The target is a polyketide cyclase/dehydrase from Actinomycetes.

Target sequence: MSGKTTAAVDIARSPQEVFGFLADATHLPDWQPDVRTAAFDGPGPVTVGTRGHEVRHVMGADRTITWEVTAYEPGRRYGVRGVDGPVRANVDVTFTPQGQGTHVEYGIAFEGHGVGRFIAPLARRNARKEVPATLGLLKQHLEAQPHG

Starting nanobody, numbered sequentially along the chain: EVQLVESGGGLVQPGGSLRLSCAASGRTISGYILAWYRQAPGKGRELVAGISSSGRTIYADSVKGRFTISRDNAKNTLYLQMNSLRPEDTAVYYCAAVNPSDYPSAYAVTEDVFYWGQGTLVTVSS

This is the structural model for those sequences.
Amino acid sequence: MSGKTTAAVDIARSPQEVFGFLADATHLPDWQPDVRTAAFDGPGPVTVGTRGHEVRHVMGADRTITWEVTAYEPGRRYGVRGVDGPVRANVDVTFTPQGQGTHVEYGIAFEGHGVGRFIAPLARRNARKEVPATLGLLKQHLEAQPHG
Amino acid sequence: EVQLVESGGGLVQPGGSLRLSCAASGRTISGYILAWYRQAPGKGRELVAGISSSGRTIYADSVKGRFTISRDNAKNTLYLQMNSLRPEDTAVYYCAAVNPSDYPSAYAVTEDVFYWGQGTLVTVSS
Repeated sequence: MSGKTTAAVDIARSPQEVFGFLADATHLPDWQPDVRTAAFDGPGPVTVGTRGHEVRHVMGADRTITWEVTAYEPGRRYGVRGVDGPVRANVDVTFTPQGQGTHVEYGIAFEGHGVGRFIAPLARRNARKEVPATLGLLKQHLEAQPHG
Repeated sequence: EVQLVESGGGLVQPGGSLRLSCAASGRTISGYILAWYRQAPGKGRELVAGISSSGRTIYADSVKGRFTISRDNAKNTLYLQMNSLRPEDTAVYYCAAVNPSDYPSAYAVTEDVFYWGQGTLVTVSS
């Protein structure tokens, strides 16, 4: 898939702990500063096909983005894809044990729809800077948590 | 802040032609991606045509060969020439603009970050 951006971070916490935080949509505001709220839609366990949403501050207003879970393998893999809008992100995250910690590899690709075909290359360019920055915030947040 | 005002809509018989205009104000639109969308009664808003800042164009399949999008950056204006009109082209037509350089985040991609006009009604009826 052309246009995929990848970044990685090493976090001094177990894969189960890192996955449990990252793949819990309610924590998205803790590591992505523009997000106000996020949640999976409806009660029950998260599976492939589960819908979710986030409210993100964009261009001076709060805007809702809807996505769908594409992978949910506790401690190993988490993925979502956007389901609406002119540019839709496909996110795939893998969690690999690394000593007592976790190697997190975060991949994102963009599908342009309609005029979004003109925008998707710029979204990819912005991701090259934004994704490493937010992974750094994820690391800082998780490593500041007390053990136990 | 970009303000968009559409004009040129009206009633036309099948096979006829109309030219829509969209006047932009507040900022020059030379760097913007511009588009025409339409919304027929009871349906969602759909892309009709788009034009990049460099002049590249895209069209919905249903209008290819019949409609032509163009821009005049000196007049800060977007156009849609609609030929060979059909009853299914009946809709409110909306002008849209987005500056891709101002796109705020790779994670946030929704159409509600576009600037929109108020729309102009096109009715194709015998």

All structures and binding effects here come from computational predictions of the complex, and none is measured.

S52W+A106I in the nanobody is a large loss for predicted binding. In the parent, our best design so far, Ser52 of CDR2 meets target Phe118, while Ala106 of CDR3 nestles against target Phe110, Asn126 and Ala127. The variant has no reliably modelled binding mode. Either site may lack room for a bulky side chain, but we cannot tell which.

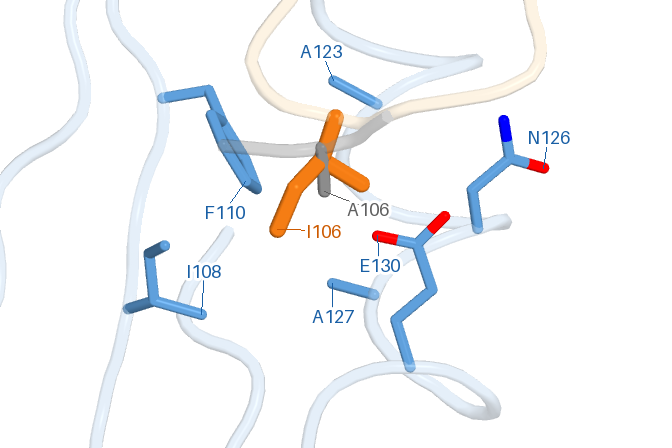
A106I, with the old side chain in gray, the new one in orange, and target residues including Phe110, Asn126 and Ala127 in blue. Dashes in these pictures mark polar contacts in a single prediction; the text follows the consensus of the predictions, so the two can differ.

For the I33Y+P100K variant, predicted affinity falls sharply. Ile33 of CDR1 normally covers a hydrophobic patch formed by target Val115, Phe118 and Ile119, and Pro100 of CDR3 grazes target Leu122. The new contacts are too uncertain to read, though both a large ring and a charge could be awkward against these nonpolar helical residues.

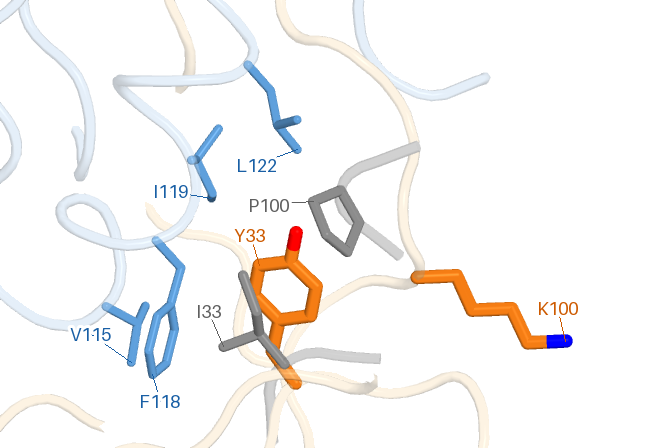
I33Y+P100K beside target Val115, Phe118, Ile119 and Leu122.

Relative to the parent, I33Y+Y107Q is predicted to strongly disfavor complex formation. The nanobody's Tyr107 lies against target Gln32, Arg56, Glu130 and Val131 and hydrogen-bonds to Thr134, and glutamine gives up its broad aromatic face. Again the model cannot place the binder with confidence. I33Y recurs and is a suspect, but has not been isolated.

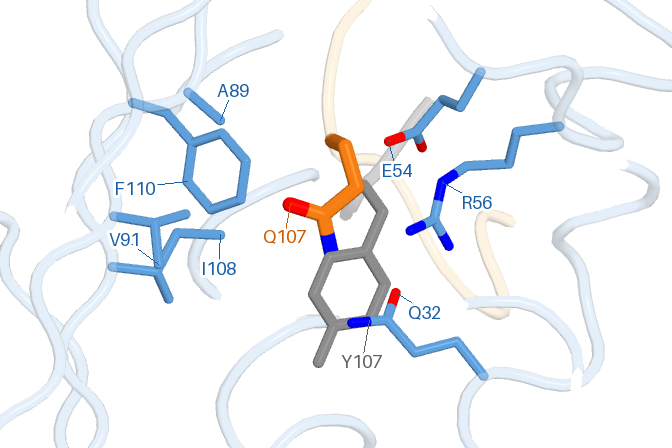
Y107Q among target residues including Gln32, Arg56 and Phe110.

As a result of Y103W, predicted affinity is neither gained nor lost. This CDR3 residue touches target Ile119 with either ring, and tryptophan adds a backbone hydrogen bond to target Asn126. An extra bond need not pay, since its partners could otherwise bond to water. The parent stays.

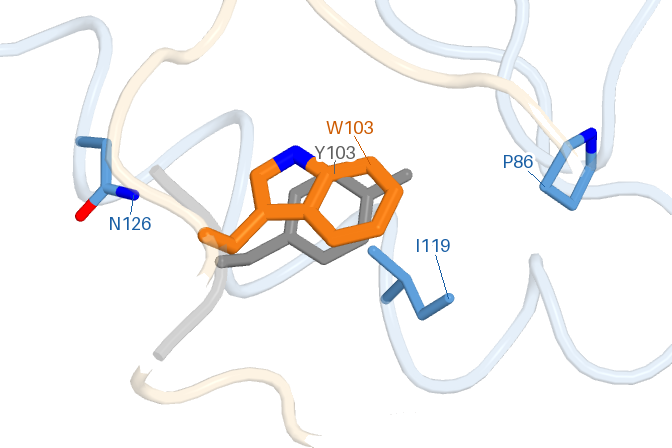
Y103W with target Pro86, Ile119 and Asn126.

I33R+I51L is a large loss for computed binding. The nanobody's Ile51 only brushes target Phe118, whereas its Ile33 sits squarely on the hydrophobic patch. Putting a charge on that patch is the likelier cause, although paired mutations and an unreliable structure leave this open.

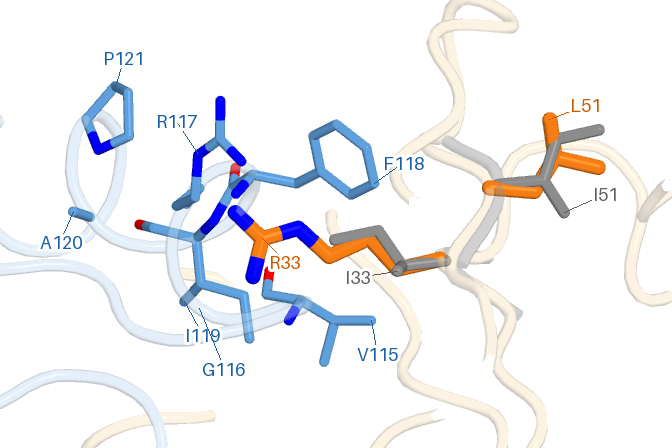
I33R+I51L, laid onto the parent's pose, near target Val115, Phe118 and Ile119.

For the Y107F+V109I variant, predicted affinity rises. Without its hydroxyl, the nanobody's residue 107 loses the bond to target Thr134, keeps Arg56 and trades its other neighbors for target Ile108. Nearby in CDR3, Ile109 retains target Val87 and also reaches Ile119. Both mutations plausibly improve nonpolar packing, so neither gets sole credit. This variant becomes the parent.

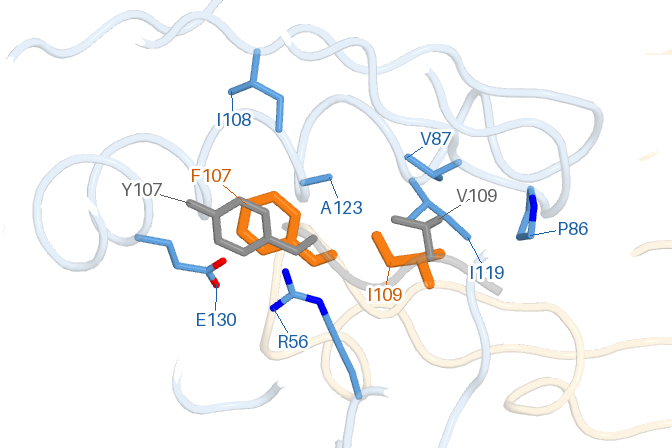
Y107F+V109I with target residues including Arg56, Val87, Ile108 and Ile119.

Relative to this parent, V113Q seems to favor complex formation in the model. Val113 of CDR3 leans on target Arg63, while glutamine finds no lasting partner and the nanobody's Thr110 takes over that contact. The nanobody's Ile33 and Asp102 also let go of target Ile119 and Met59, respectively. These contacts do not readily explain the gain, though a polar residue may be better suited near arginine. V113Q is carried forward.

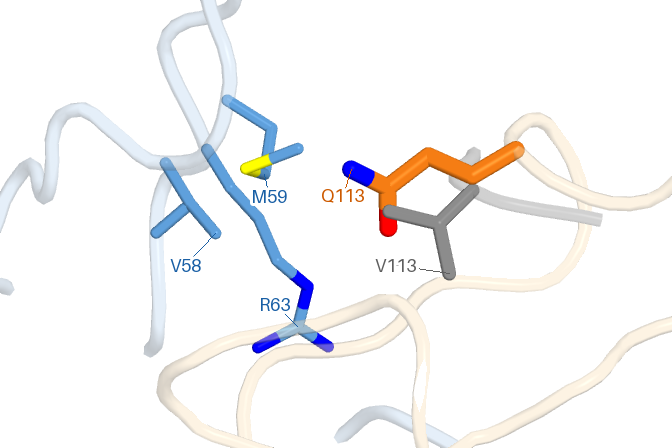
V113Q near target Val58, Met59 and Arg63.

With R56S, predicted affinity is neither gained nor lost. The nanobody's Arg56, in CDR2, rests on target Phe118, which serine scarcely reaches. That contact appears dispensable, or is offset by shifts elsewhere, such as binder Ile33 regaining target Ile119. The parent keeps arginine.

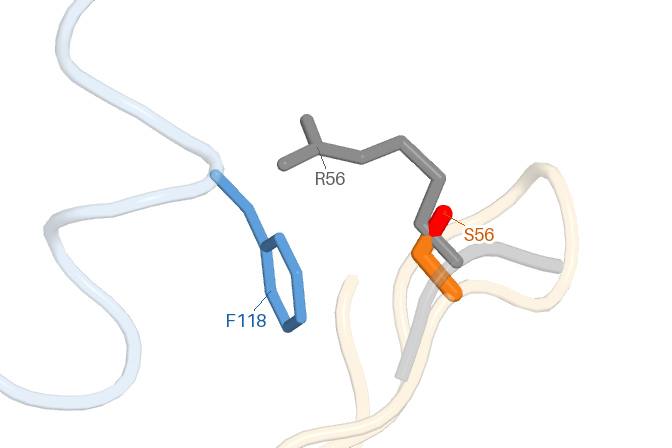
R56S next to target Phe118.

I109E is a large loss for predicted binding. The isoleucine's contact with target Ile119 disappears, and glutamate only skims target Val58 and the stretch from Asp84 to Val87. A carboxylate probably pays to shed water here, with no positive partner to compensate. This single mutation suggests that position 109 needs a nonpolar side chain.

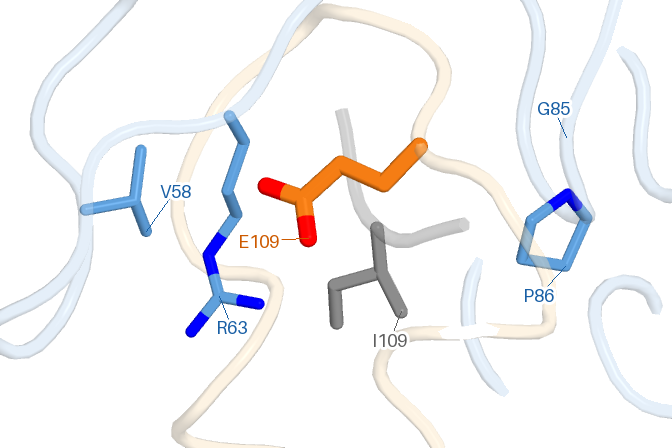
I109E, with the parent laid onto the new pose, near target Val58, Arg63, Gly85 and Pro86.

For the G50I variant, modelled affinity falls. Gly50 of CDR2 hardly meets the target, while isoleucine presses against target Gly114, Val115 and Phe118. Added hydrophobic contact looks attractive, so the contacts alone do not explain the result. Perhaps glycine leaves room that the target needs.

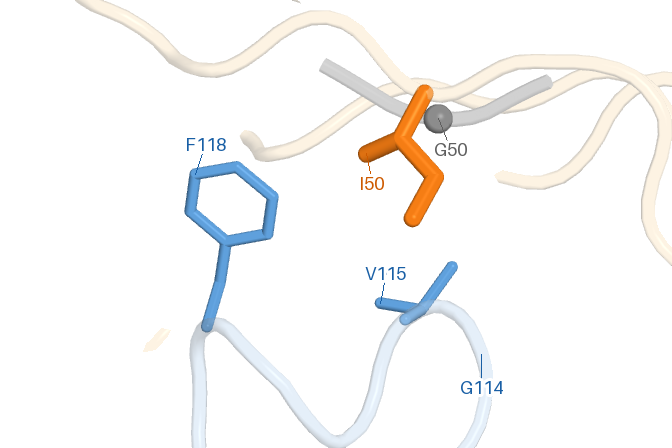
G50I facing target Gly114, Val115 and Phe118.

Relative to the parent, R56K+I109L is predicted to strongly disfavor complex formation. The new lysine largely releases target Phe118, and the leucine contacts target Val87 instead of Ile119. Since serine is tolerated at binder position 56, suspicion falls on leucine. It differs from isoleucine only in branching, so shape may matter as well as hydrophobicity.

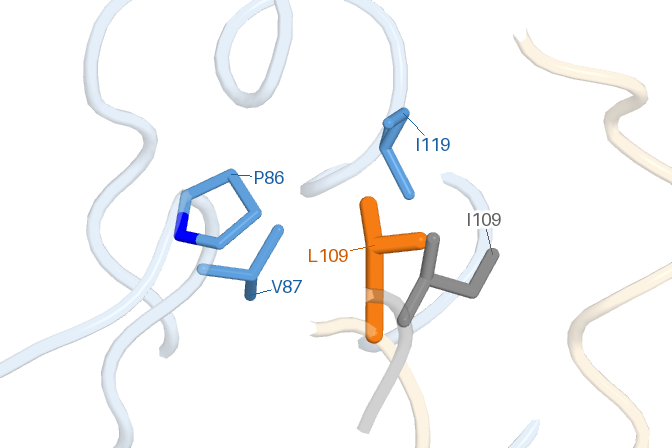
I109L with target Pro86, Val87 and Ile119.

As a result of I109F+T110N, predicted affinity is lost. Phenylalanine keeps target Ile119 and adds Pro86 and Val87, but asparagine loosens the threonine's contact with target Arg63, and binder Ala106 leaves target Ala123. The ring may nudge CDR3 out of place, although either mutation could be responsible.

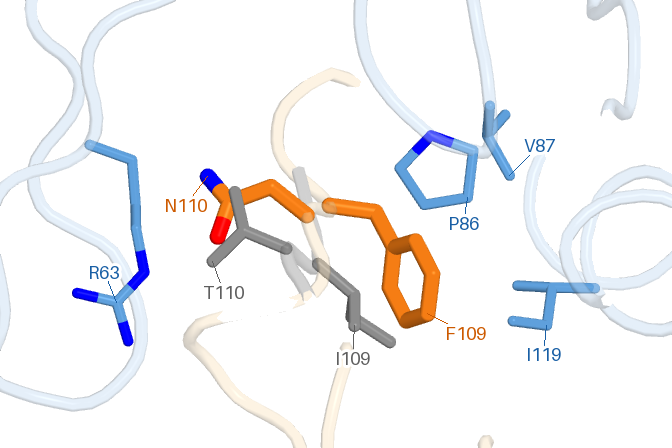
I109F+T110N beside target Arg63, Pro86, Val87 and Ile119.

Y103W+Q113D is a gain for predicted binding. Neither position holds a steady contact in the parent. Now Trp103 spreads over target Val58, Met59 and Arg63, while Asp113 forms a salt bridge with that same arginine. Y103W alone is neutral in the starting design, so the gain may come from the aspartate, from tryptophan's altered surroundings, or from both. The pair joins the parent.

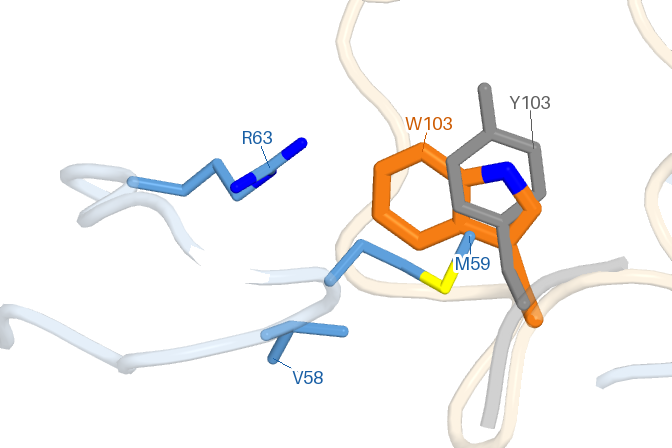
Y103W with target Val58, Met59 and Arg63.

For the P100K variant, predicted affinity falls steeply. The parent's Pro100 sits against target Ile119 and Leu122, whereas lysine meets target Met59 and the nanobody binds in a different orientation. Proline probably supplies both a nonpolar contact and a backbone constraint that shapes CDR3.

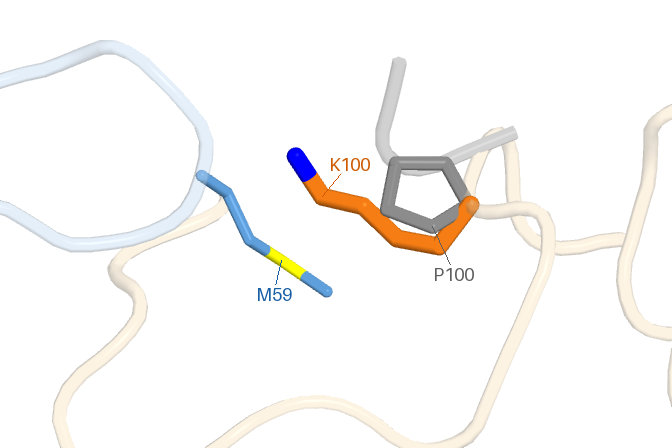
P100K, with the parent laid onto the new pose, beside target Met59.

Relative to the parent, S52D+A108G seems to strongly disfavor the modelled complex. Aspartate keeps serine's contact with target Phe118, but nearby binder residues Leu47 and Ile58 both lose target Val115. In CDR3, position 108 has only glancing contacts before and after. A charge against the aromatic ring, a floppier loop, or both could account for the loss.

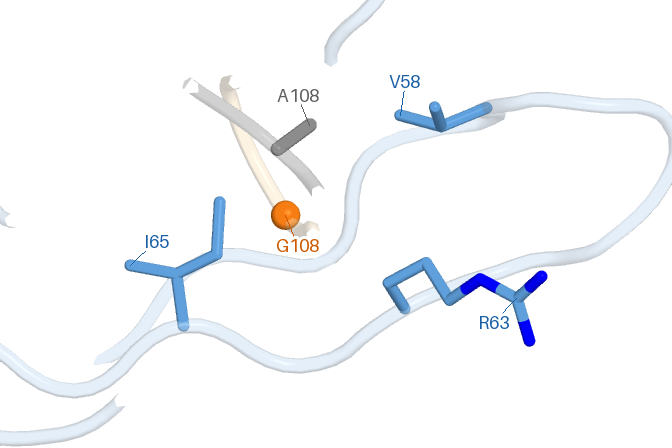
A108G near target Val58, Arg63 and Ile65.

As a result of I58T+I109F, computed affinity is lost. Ile58 of CDR2 covers target Gly114, Val115 and Phe118, and threonine keeps only the last while hydrogen-bonding to target Arg117. Phenylalanine adds target Pro86, but binder Ala106 loses its backbone bond to target Asn126. Both variants with I109F disturb Ala106, which hints at crowding without proving it.

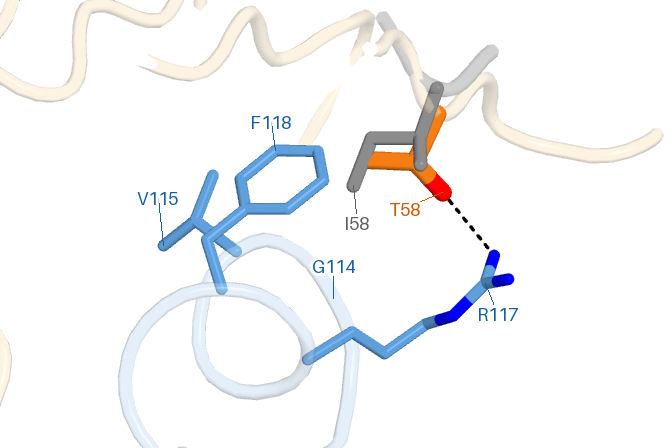
I58T with target Gly114, Val115, Arg117 and Phe118.

G50I, now made in the current parent, is a loss for predicted binding. Isoleucine again reaches target Gly114, Val115 and Phe118, but binder Leu47 loses target Val115, and binder Ile58 loses both Gly114 and Val115. The added bulk appears to compete with neighbors that already cover this surface.

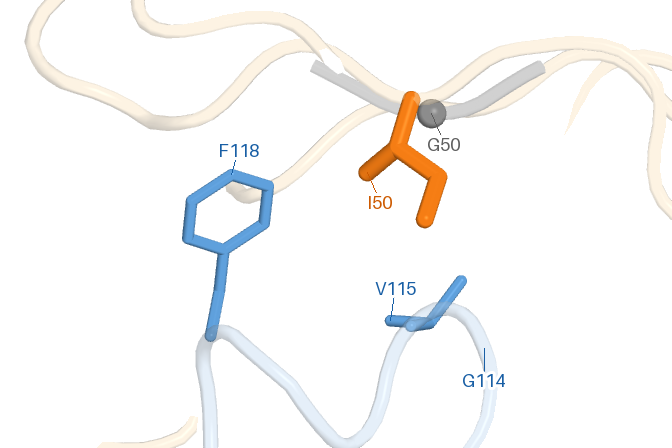
G50I beside target Gly114, Val115 and Phe118.

For the I58M variant, predicted affinity stays level. Methionine preserves the isoleucine's contacts with target Gly114, Val115 and Phe118 and extends to Arg117. Either hydrophobic side chain seems to serve, and the parent is unchanged.

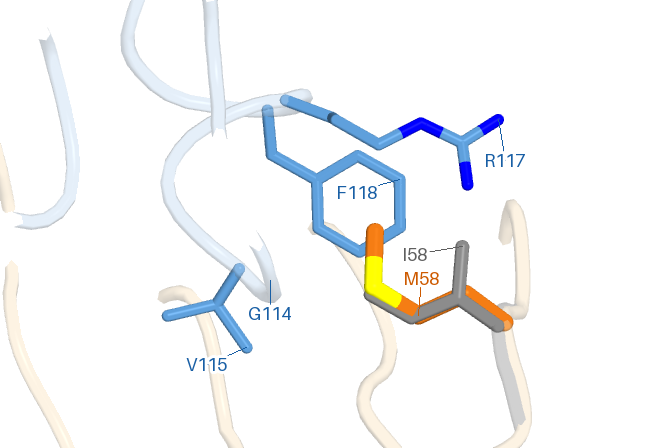
I58M with target Gly114, Val115, Arg117 and Phe118.

The best design overall is Y103W+Y107F+V109I+V113D relative to the start, and it is predicted to bind far better, with a confidently modelled interface.

Final sequence: EVQLVESGGGLVQPGGSLRLSCAASGRTISGYILAWYRQAPGKGRELVAGISSSGRTIYADSVKGRFTISRDNAKNTLYLQMNSLRPEDTAVYYCAAVNPSDWPSAFAITEDDFYWGQGTLVTVSS

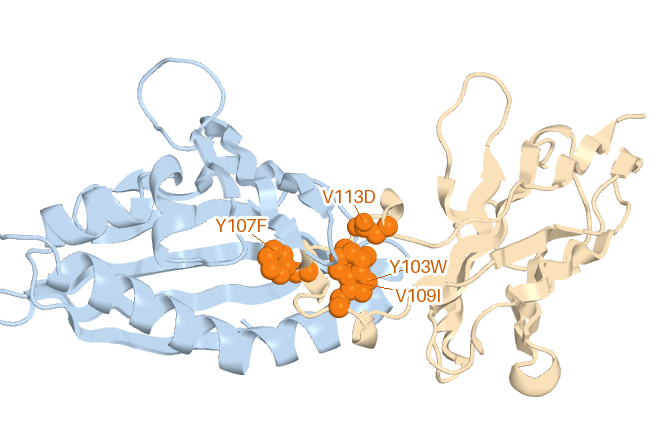
The whole final complex, with the target in pale blue, the binder in pale orange, and side chains that differ from the start as orange spheres.

The predictions favor a binder that covers the target's hydrophobic surface around Val115 and Phe118 with Ile33, Leu47, Phe114 and isoleucine or methionine at 58, while keeping Gly50 and a small, uncharged Ser52. In CDR3, they favor Pro100 and Ile109 against target Ile119, a compact Ala106 against the helix bearing target Ala123 and Asn126, and Phe107 among target Arg56, Ile65, Val87 and Phe110. The binder's Trp103 and Pro104 cover target Val58 and Met59, and position 113 is best polar, with aspartate pairing with target Arg63.

The clearest things to avoid in the binder are bulk at 50, lysine at 100 and glutamate at 109. Paired mutations also caution, less directly, against large or charged residues at 33 and 52, bulk at 106, and leucine or phenylalanine at 109. In these models, a side chain that fits among its neighbors counts for more than one that simply adds contacts.